# Mutating a nanobody against an SSI family serine proteinase inhibitor

Our target is an SSI family serine proteinase inhibitor from Streptosporangiaceae: MKARTKSLVVTVARGEAGTKPQRFALLSCSSALGTHPAPGKACPMLEKAGGDPANLQPDPAVACPMLFDPVTVTASGIWNDAYVRFEHTYGNACQLRAMTGAIFAF

Our starting nanobody, numbered sequentially along its chain, is: EVQLVESGGGLVQPGGSLRLSCAASGYTFSIQLMGWYRQAPGKGREFVAAILRSGATNYADSVKGRFTISRDNSKNTVYLQMNSLRAEDTAVYYCAAFTLSEGARLYWGQGTQVTVSS

Folding the sequences together gives this model.
Amino acid sequence: MKARTKSLVVTVARGEAGTKPQRFALLSCSSALGTHPAPGKACPMLEKAGGDPANLQPDPAVACPMLFDPVTVTASGIWNDAYVRFEHTYGNACQLRAMTGAIFAF
Amino acid sequence: EVQLVESGGGLVQPGGSLRLSCAASGYTFSIQLMGWYRQAPGKGREFVAAILRSGATNYADSVKGRFTISRDNSKNTVYLQMNSLRAEDTAVYYCAAFTLSEGARLYWGQGTQVTVSS
Repeated sequence: MKARTKSLVVTVARGEAGTKPQRFALLSCSSALGTHPAPGKACPMLEKAGGDPANLQPDPAVACPMLFDPVTVTASGIWNDAYVRFEHTYGNACQLRAMTGAIFAF
Repeated sequence: EVQLVESGGGLVQPGGSLRLSCAASGYTFSIQLMGWYRQAPGKGREFVAAILRSGATNYADSVKGRFTISRDNSKNTVYLQMNSLRAEDTAVYYCAAFTLSEGARLYWGQGTQVTVSS
């Protein structure tokens, strides 16, 4: 049985819009050809979320500063024959990491 | 479908430079990123550099500071400027395109040989 595609282009942009990202990676959970530095940490998180970053569970042990220094992330691609299209603005990089773990840590 | 054609490979001395080109044709609006992978003899294919439509770039650590990826949107073409070449850069260089058309997938060119040798 052929493994189905689980690949997302993930981006990080400073500010409240994802249109001019400063960083990106190809996160592949179905091949070894991605560019993400830690697919072994990121892919299990996405598997638990069904491939949709909107379903990620935050890390309750992390406390973050109240500073507003926004970062916007996007994920787009395919997970098991379904399109993924995600965009979200977090108040700062700490909140991003607490909510998404390794997925946007590149 | 997307078709990729590489050019610009060749033989060069250590410390020299080469510029690779990759022209994309076909269903190019579906391309999310374009880039370069390389494969040395006896090794797996490894990432070199990639660029988004926005112009954002990503480089393997082994080539940062020596290689520059760029794009010409009017020609659907990406370039890899390779400076300060070393023997370990010897490989077949493959153009790659990641698309969302009919499933997220990488398309490959046929490759161009780069040989760095005295």

Every structure and binding effect we discuss is computed, not measured.

## 1. L33M/G103L

How does L33M/G103L affect the predicted thermodynamic favourability of binding? It goes up, and this mutant becomes the incumbent, the design we build on. The binder's Leu33 in CDR1 only grazes target Val9 and Phe24, whereas Met33 rests against Phe24 and Leu26, perhaps because flexible methionine reaches these hydrophobic strand residues more easily. In CDR3, Leu103 finds no lasting partner, but the Ser101 backbone gains a hydrogen bond to target Tyr83. Either mutation could be responsible.

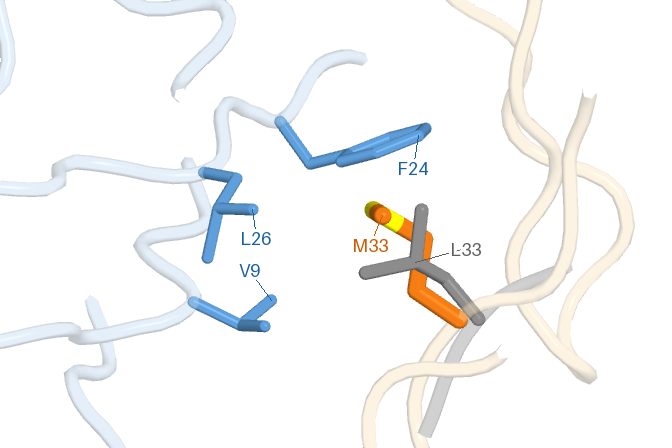
L33M beside target Val9, Phe24 and Leu26, with the old side chain gray, the new one orange and the target's residues blue. The close-ups each come from a single predicted structure, whose polar contacts are dashed; some don't hold up in repeat predictions, and the text doesn't count them.

## 2. L100M/L106S

In which direction does L100M/L106S push predicted binding? Sharply downward, so we keep the incumbent. Its Leu100 covers target Ser76, Gly77 and Tyr83, and its Leu106 meets target Leu33. The mutant cannot be placed reliably, but small, polar serine seems a poor partner for a leucine.

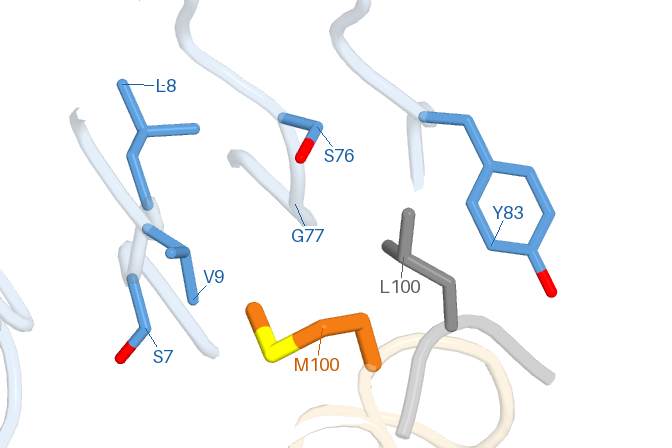
L100M near target Val9, Ser76, Gly77 and Tyr83.

## 3. L52W/A56Y

Is L52W/A56Y expected to bind more tightly than the incumbent? No, far less tightly, and we drop it. Both original CDR2 residues lie against target Phe24, while the mutant has no dependable binding position. Two large rings may simply not fit there.

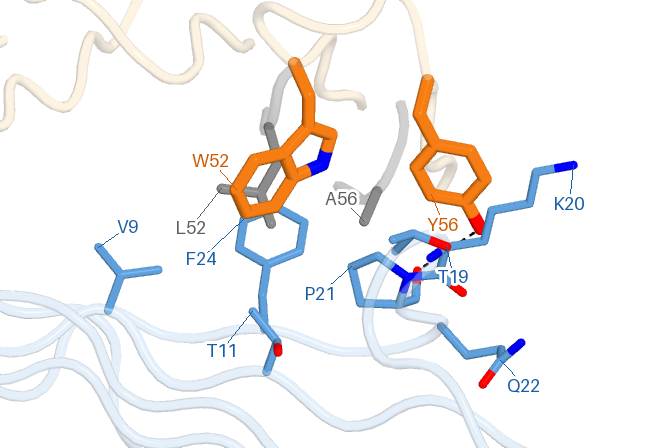
L52W/A56Y near target Val9, Pro21 and Phe24.

## 4. Q32L/L103G

Does Q32L/L103G bind less well than the incumbent? No, it is predicted to bind better, and we adopt both mutations. Polar Gln32 only brushes target Val9, while Leu32 settles against Val9 and Ser76, plausibly a better match for valine's nonpolar side chain. The restored Gly103 hydrogen-bonds through its backbone to target Thr5. These gains apparently outweigh losing Leu100's contact with target Ser76 and Ser101's bond to target Tyr83.

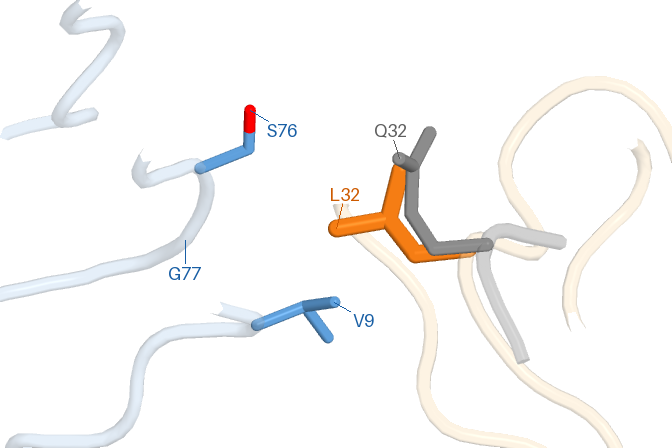
Q32L beside target Val9, Ser76 and Gly77.

## 5. L32F/A56W

How does L32F/A56W stack up against the incumbent on modelled binding? Far behind it. Leu32 had been touching target Val9 and Ser76, and Ala56 target Pro21 and Phe24; now no convincing complex emerges. Aromatic bulk is again a suspect, at either position.

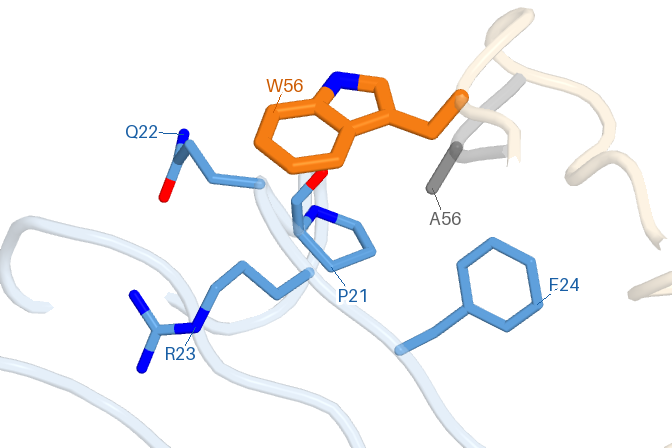
A56W beside target Pro21, Gln22, Arg23 and Phe24.

## 6. A56V/A104G

What does A56V/A104G do to the computed favourability of binding? It rises, giving us a new incumbent. Val56 keeps alanine's contacts with target Pro21 and Phe24 and adds Gln22 and Arg23, suggesting that modest growth fills space where the target's loop becomes a strand. Gly104 only skims target Thr5 and Ile78, where alanine sat against Ile78, and the Leu100 backbone loses its bond to target Tyr83. Valine is the tempting explanation, but we have not seen it alone.

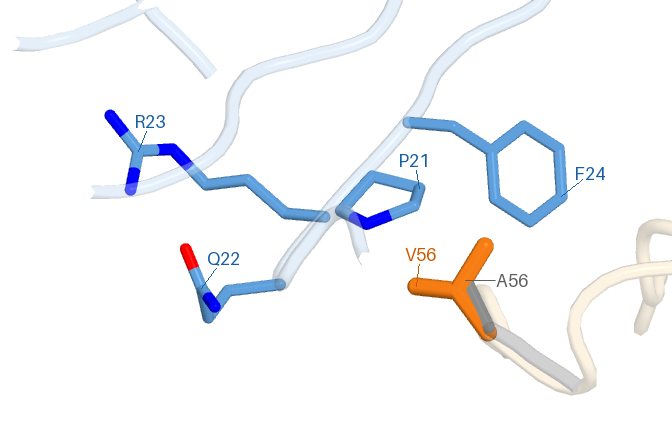
A56V beside target Pro21, Gln22, Arg23 and Phe24.

## 7. G103E/L106A

Which way does G103E/L106A move predicted binding? Downward, so the incumbent stays. Glu103 keeps the backbone bond to target Thr5 and adds a salt bridge to target Lys2, but Ala106 hardly reaches target Leu33. A surface charge pair competes with water, and probably cannot repay the lost leucine packing.

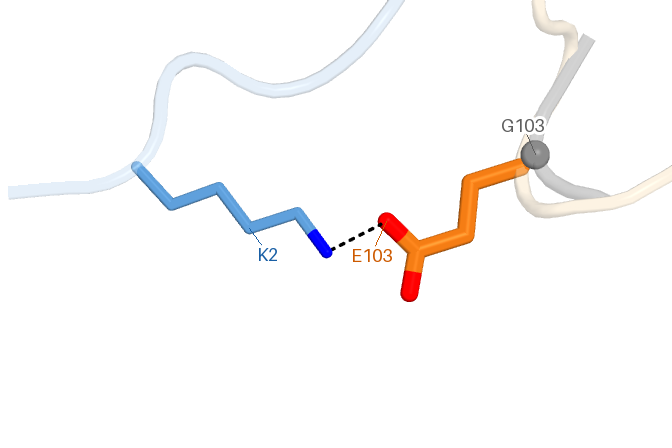
G103E beside target Lys2.

## 8. F29S/S101A

Does F29S/S101A bind more tightly than the incumbent? No, about as tightly in the prediction, and we carry neither mutation forward. Neither position holds a steady contact with the target before or after, which may be why even removing a whole ring matters so little.

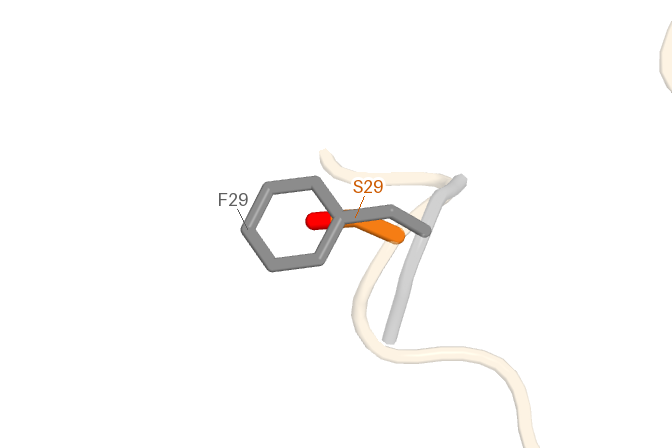
F29S, with no target residue close enough to draw.

## 9. A50L/L52K

Is A50L/L52K predicted to bind less well than the incumbent? Yes, much less well. Ala50 and Leu52 both touch target Phe24, with Leu52 also reaching Val9, but the mutant's placement is uncertain. Leucine may crowd alanine's spot, and lysine would bring a charge onto a hydrophobic patch.

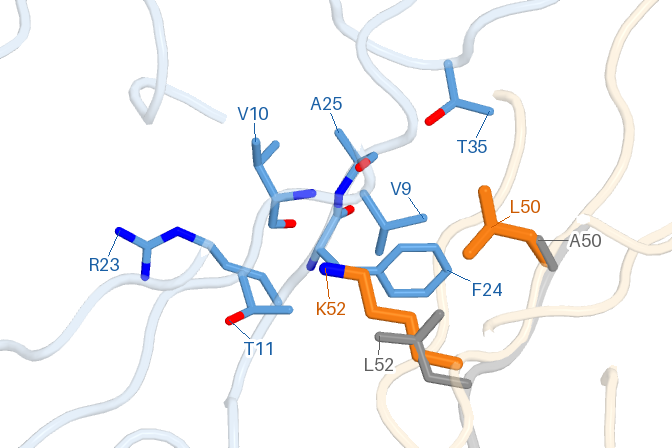
A50L/L52K laid onto the incumbent's pose, near target Val9, Phe24 and Thr35.

## 10. V56L/L100A

Where does V56L/L100A stand against the incumbent on computed binding? Behind it. Leu56 reaches the same target residues as valine. Ala100 keeps target Tyr83 but gives up Gly77 and Ile78, and the binder's Asn58 loses a hydrogen bond to target Thr35. Shortening residue 100 looks costly, although Leu56 could share the blame.

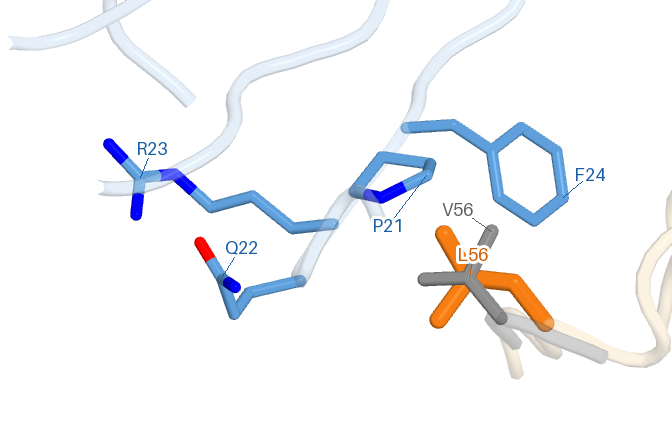
V56L beside target Pro21, Gln22, Arg23 and Phe24.

## 11. I51L/L52R

How does the modelled favourability of binding respond to I51L/L52R? It falls steeply, and the incumbent remains. Ile51 scarcely meets target Phe24, whereas Leu52 lies against both Val9 and Phe24. Without a trustworthy mutant complex, we can only infer that charged arginine suits those nonpolar partners poorly.

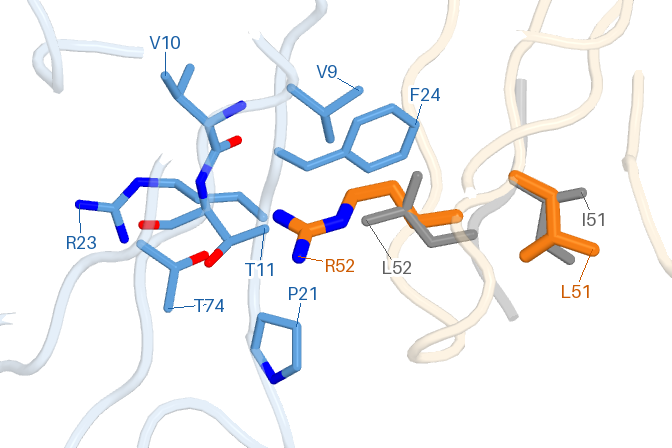
I51L/L52R laid onto the incumbent's pose, near target Val9, Thr11 and Phe24.

## 12. L52F/L100F

In which direction does L52F/L100F send expected binding? A long way down, and we set it aside. Leu52 had covered target Val9 and Phe24, and Leu100 target Gly77, Ile78 and Tyr83; the mutant finds no clear seat. Phenylalanine is hydrophobic too, so size and shape probably matter in at least one place.

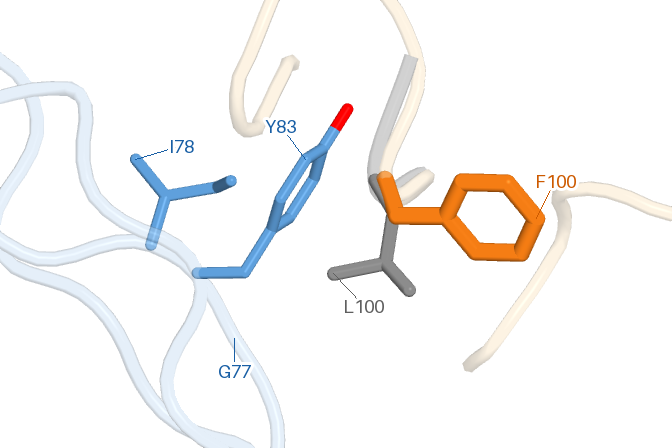
L100F laid onto the incumbent's pose, beside target Gly77, Ile78 and Tyr83.

## 13. L32S/L106W

Is L32S/L106W predicted to hold the target more tightly than the incumbent does? No, far less tightly. Trp106 keeps target Leu33 and adds Leu26, but Ser32 loses target Ser76 and nearly lets go of Val9. The binder's Phe98 also loses Val9, and Leu100 trades its packing against target Tyr83 for a backbone hydrogen bond. Uncovering these strand residues may cost more than tryptophan supplies.

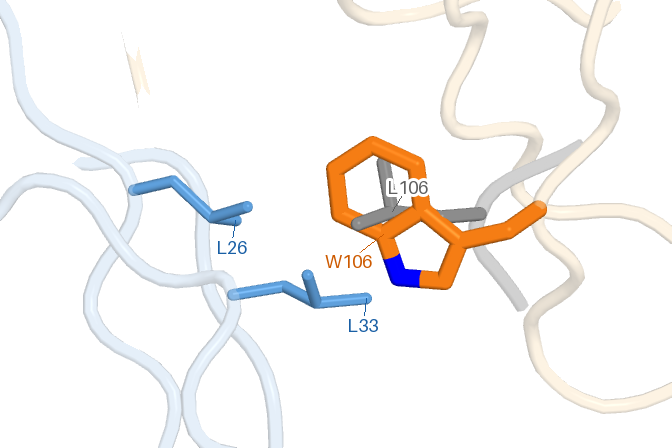
L106W beside target Leu26 and Leu33.

## 14. L52Y/N58W

Does L52Y/N58W bind less well than the incumbent? Yes, its predicted binding is far weaker, with no reliable arrangement on the target. Like Leu52, Asn58 lies against target Phe24, and it also hydrogen-bonds to that residue's backbone and to target Thr35. Tryptophan is unlikely to reproduce the small amide's bonds, and two new rings may crowd the site.

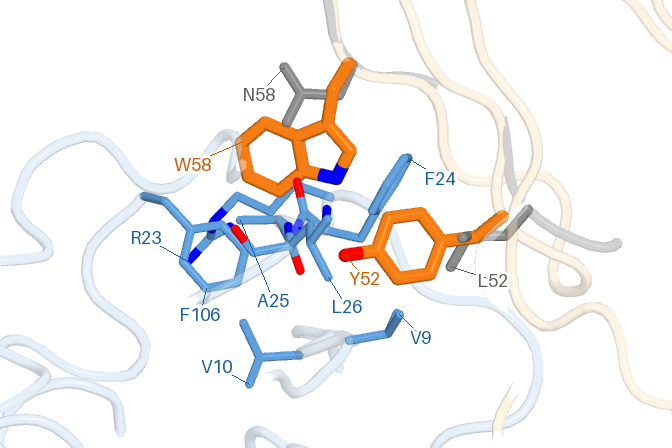
L52Y/N58W laid onto the incumbent's pose, near target Val9, Arg23, Phe24 and Ala25.

## 15. L32T/F98S

How does L32T/F98S compare with the incumbent on predicted binding? It trails badly. Phe98 spans target Ser7, Val9 and Leu26, while Leu32 meets Val9 and Ser76. The mutant's contacts cannot be assigned with confidence, but smaller, polar replacements would presumably leave this largely hydrophobic patch bare.

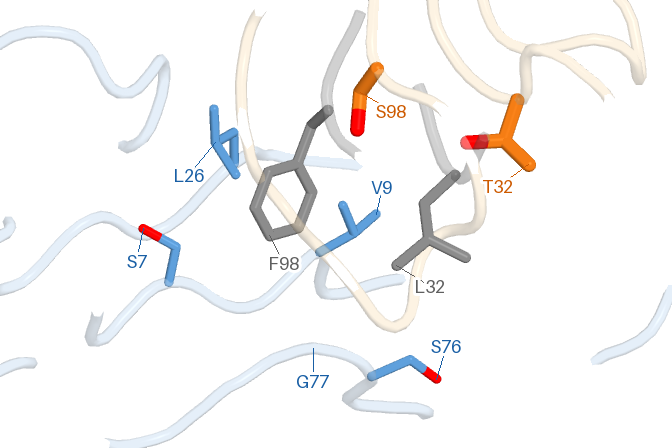
L32T/F98S near target Ser7, Val9, Leu26 and Ser76.

## 16. L52V/S54R

How does L52V/S54R change the computed favourability of binding? It drops greatly, and the incumbent stands. Where Ser54 grazes target Thr19 and Pro21, Arg54 lies along both and hydrogen-bonds to the target's Gly18 backbone. However, Val52 keeps only target Phe24, losing Val9, and Val56 loses target Gln22. New loop contacts seem a poor exchange for packing on the strands.

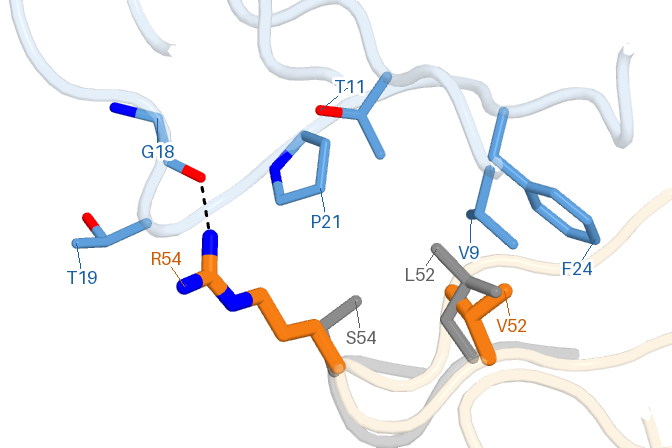
L52V/S54R near target Val9, Gly18, Thr19, Pro21 and Phe24.

## What does this target want from a binder?

Our best design carries Q32L/L33M/A56V/A104G and is predicted to bind far better than the start: EVQLVESGGGLVQPGGSLRLSCAASGYTFSILMMGWYRQAPGKGREFVAAILRSGVTNYADSVKGRFTISRDNSKNTVYLQMNSLRAEDTAVYYCAAFTLSEGGRLYWGQGTQVTVSS

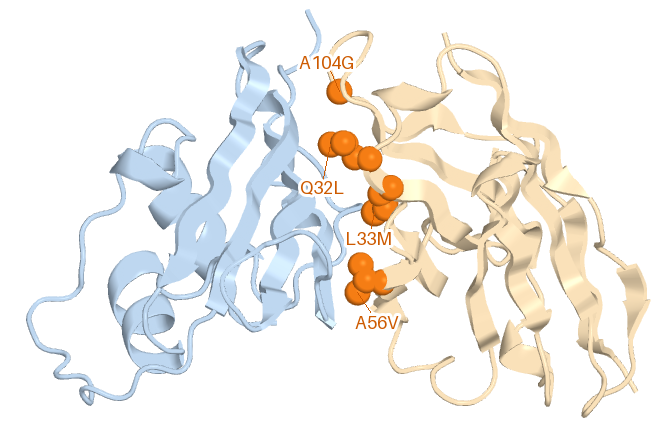
The whole final complex, with the target pale blue, the binder pale orange and side chains that differ from the start as orange spheres.

Because the mutations come in pairs, preferences at single positions are inferences. The predictions favour closely fitted hydrophobic side chains over the target's strands. The binder's Leu32, Met33, Leu52 and Phe98 together cover target Val9, Phe24 and Leu26. Small Ala50 adjoins target Phe24, Val56 follows target Pro21 through Phe24, and Leu100 covers target Gly77, Ile78 and Tyr83.

On the target's loops, Leu33 is met by the binder's Tyr37, Leu106 and Trp108, and Thr35 by its Phe47. Hydrogen bonds complete the fit: Tyr37 to the target's Leu33 backbone, Asn58 to the target's Phe24 backbone and Thr35, and the Gly103 backbone to target Thr5.

The predictions favour keeping leucine at binder position 52, since every mutant with an aromatic, charged or shorter residue there fares far worse. They also argue against large rings at 32, 56, 58 and 100, and against small or polar replacements at 32, 98, 100 and 106, even when an accompanying mutation adds a salt bridge or extra packing.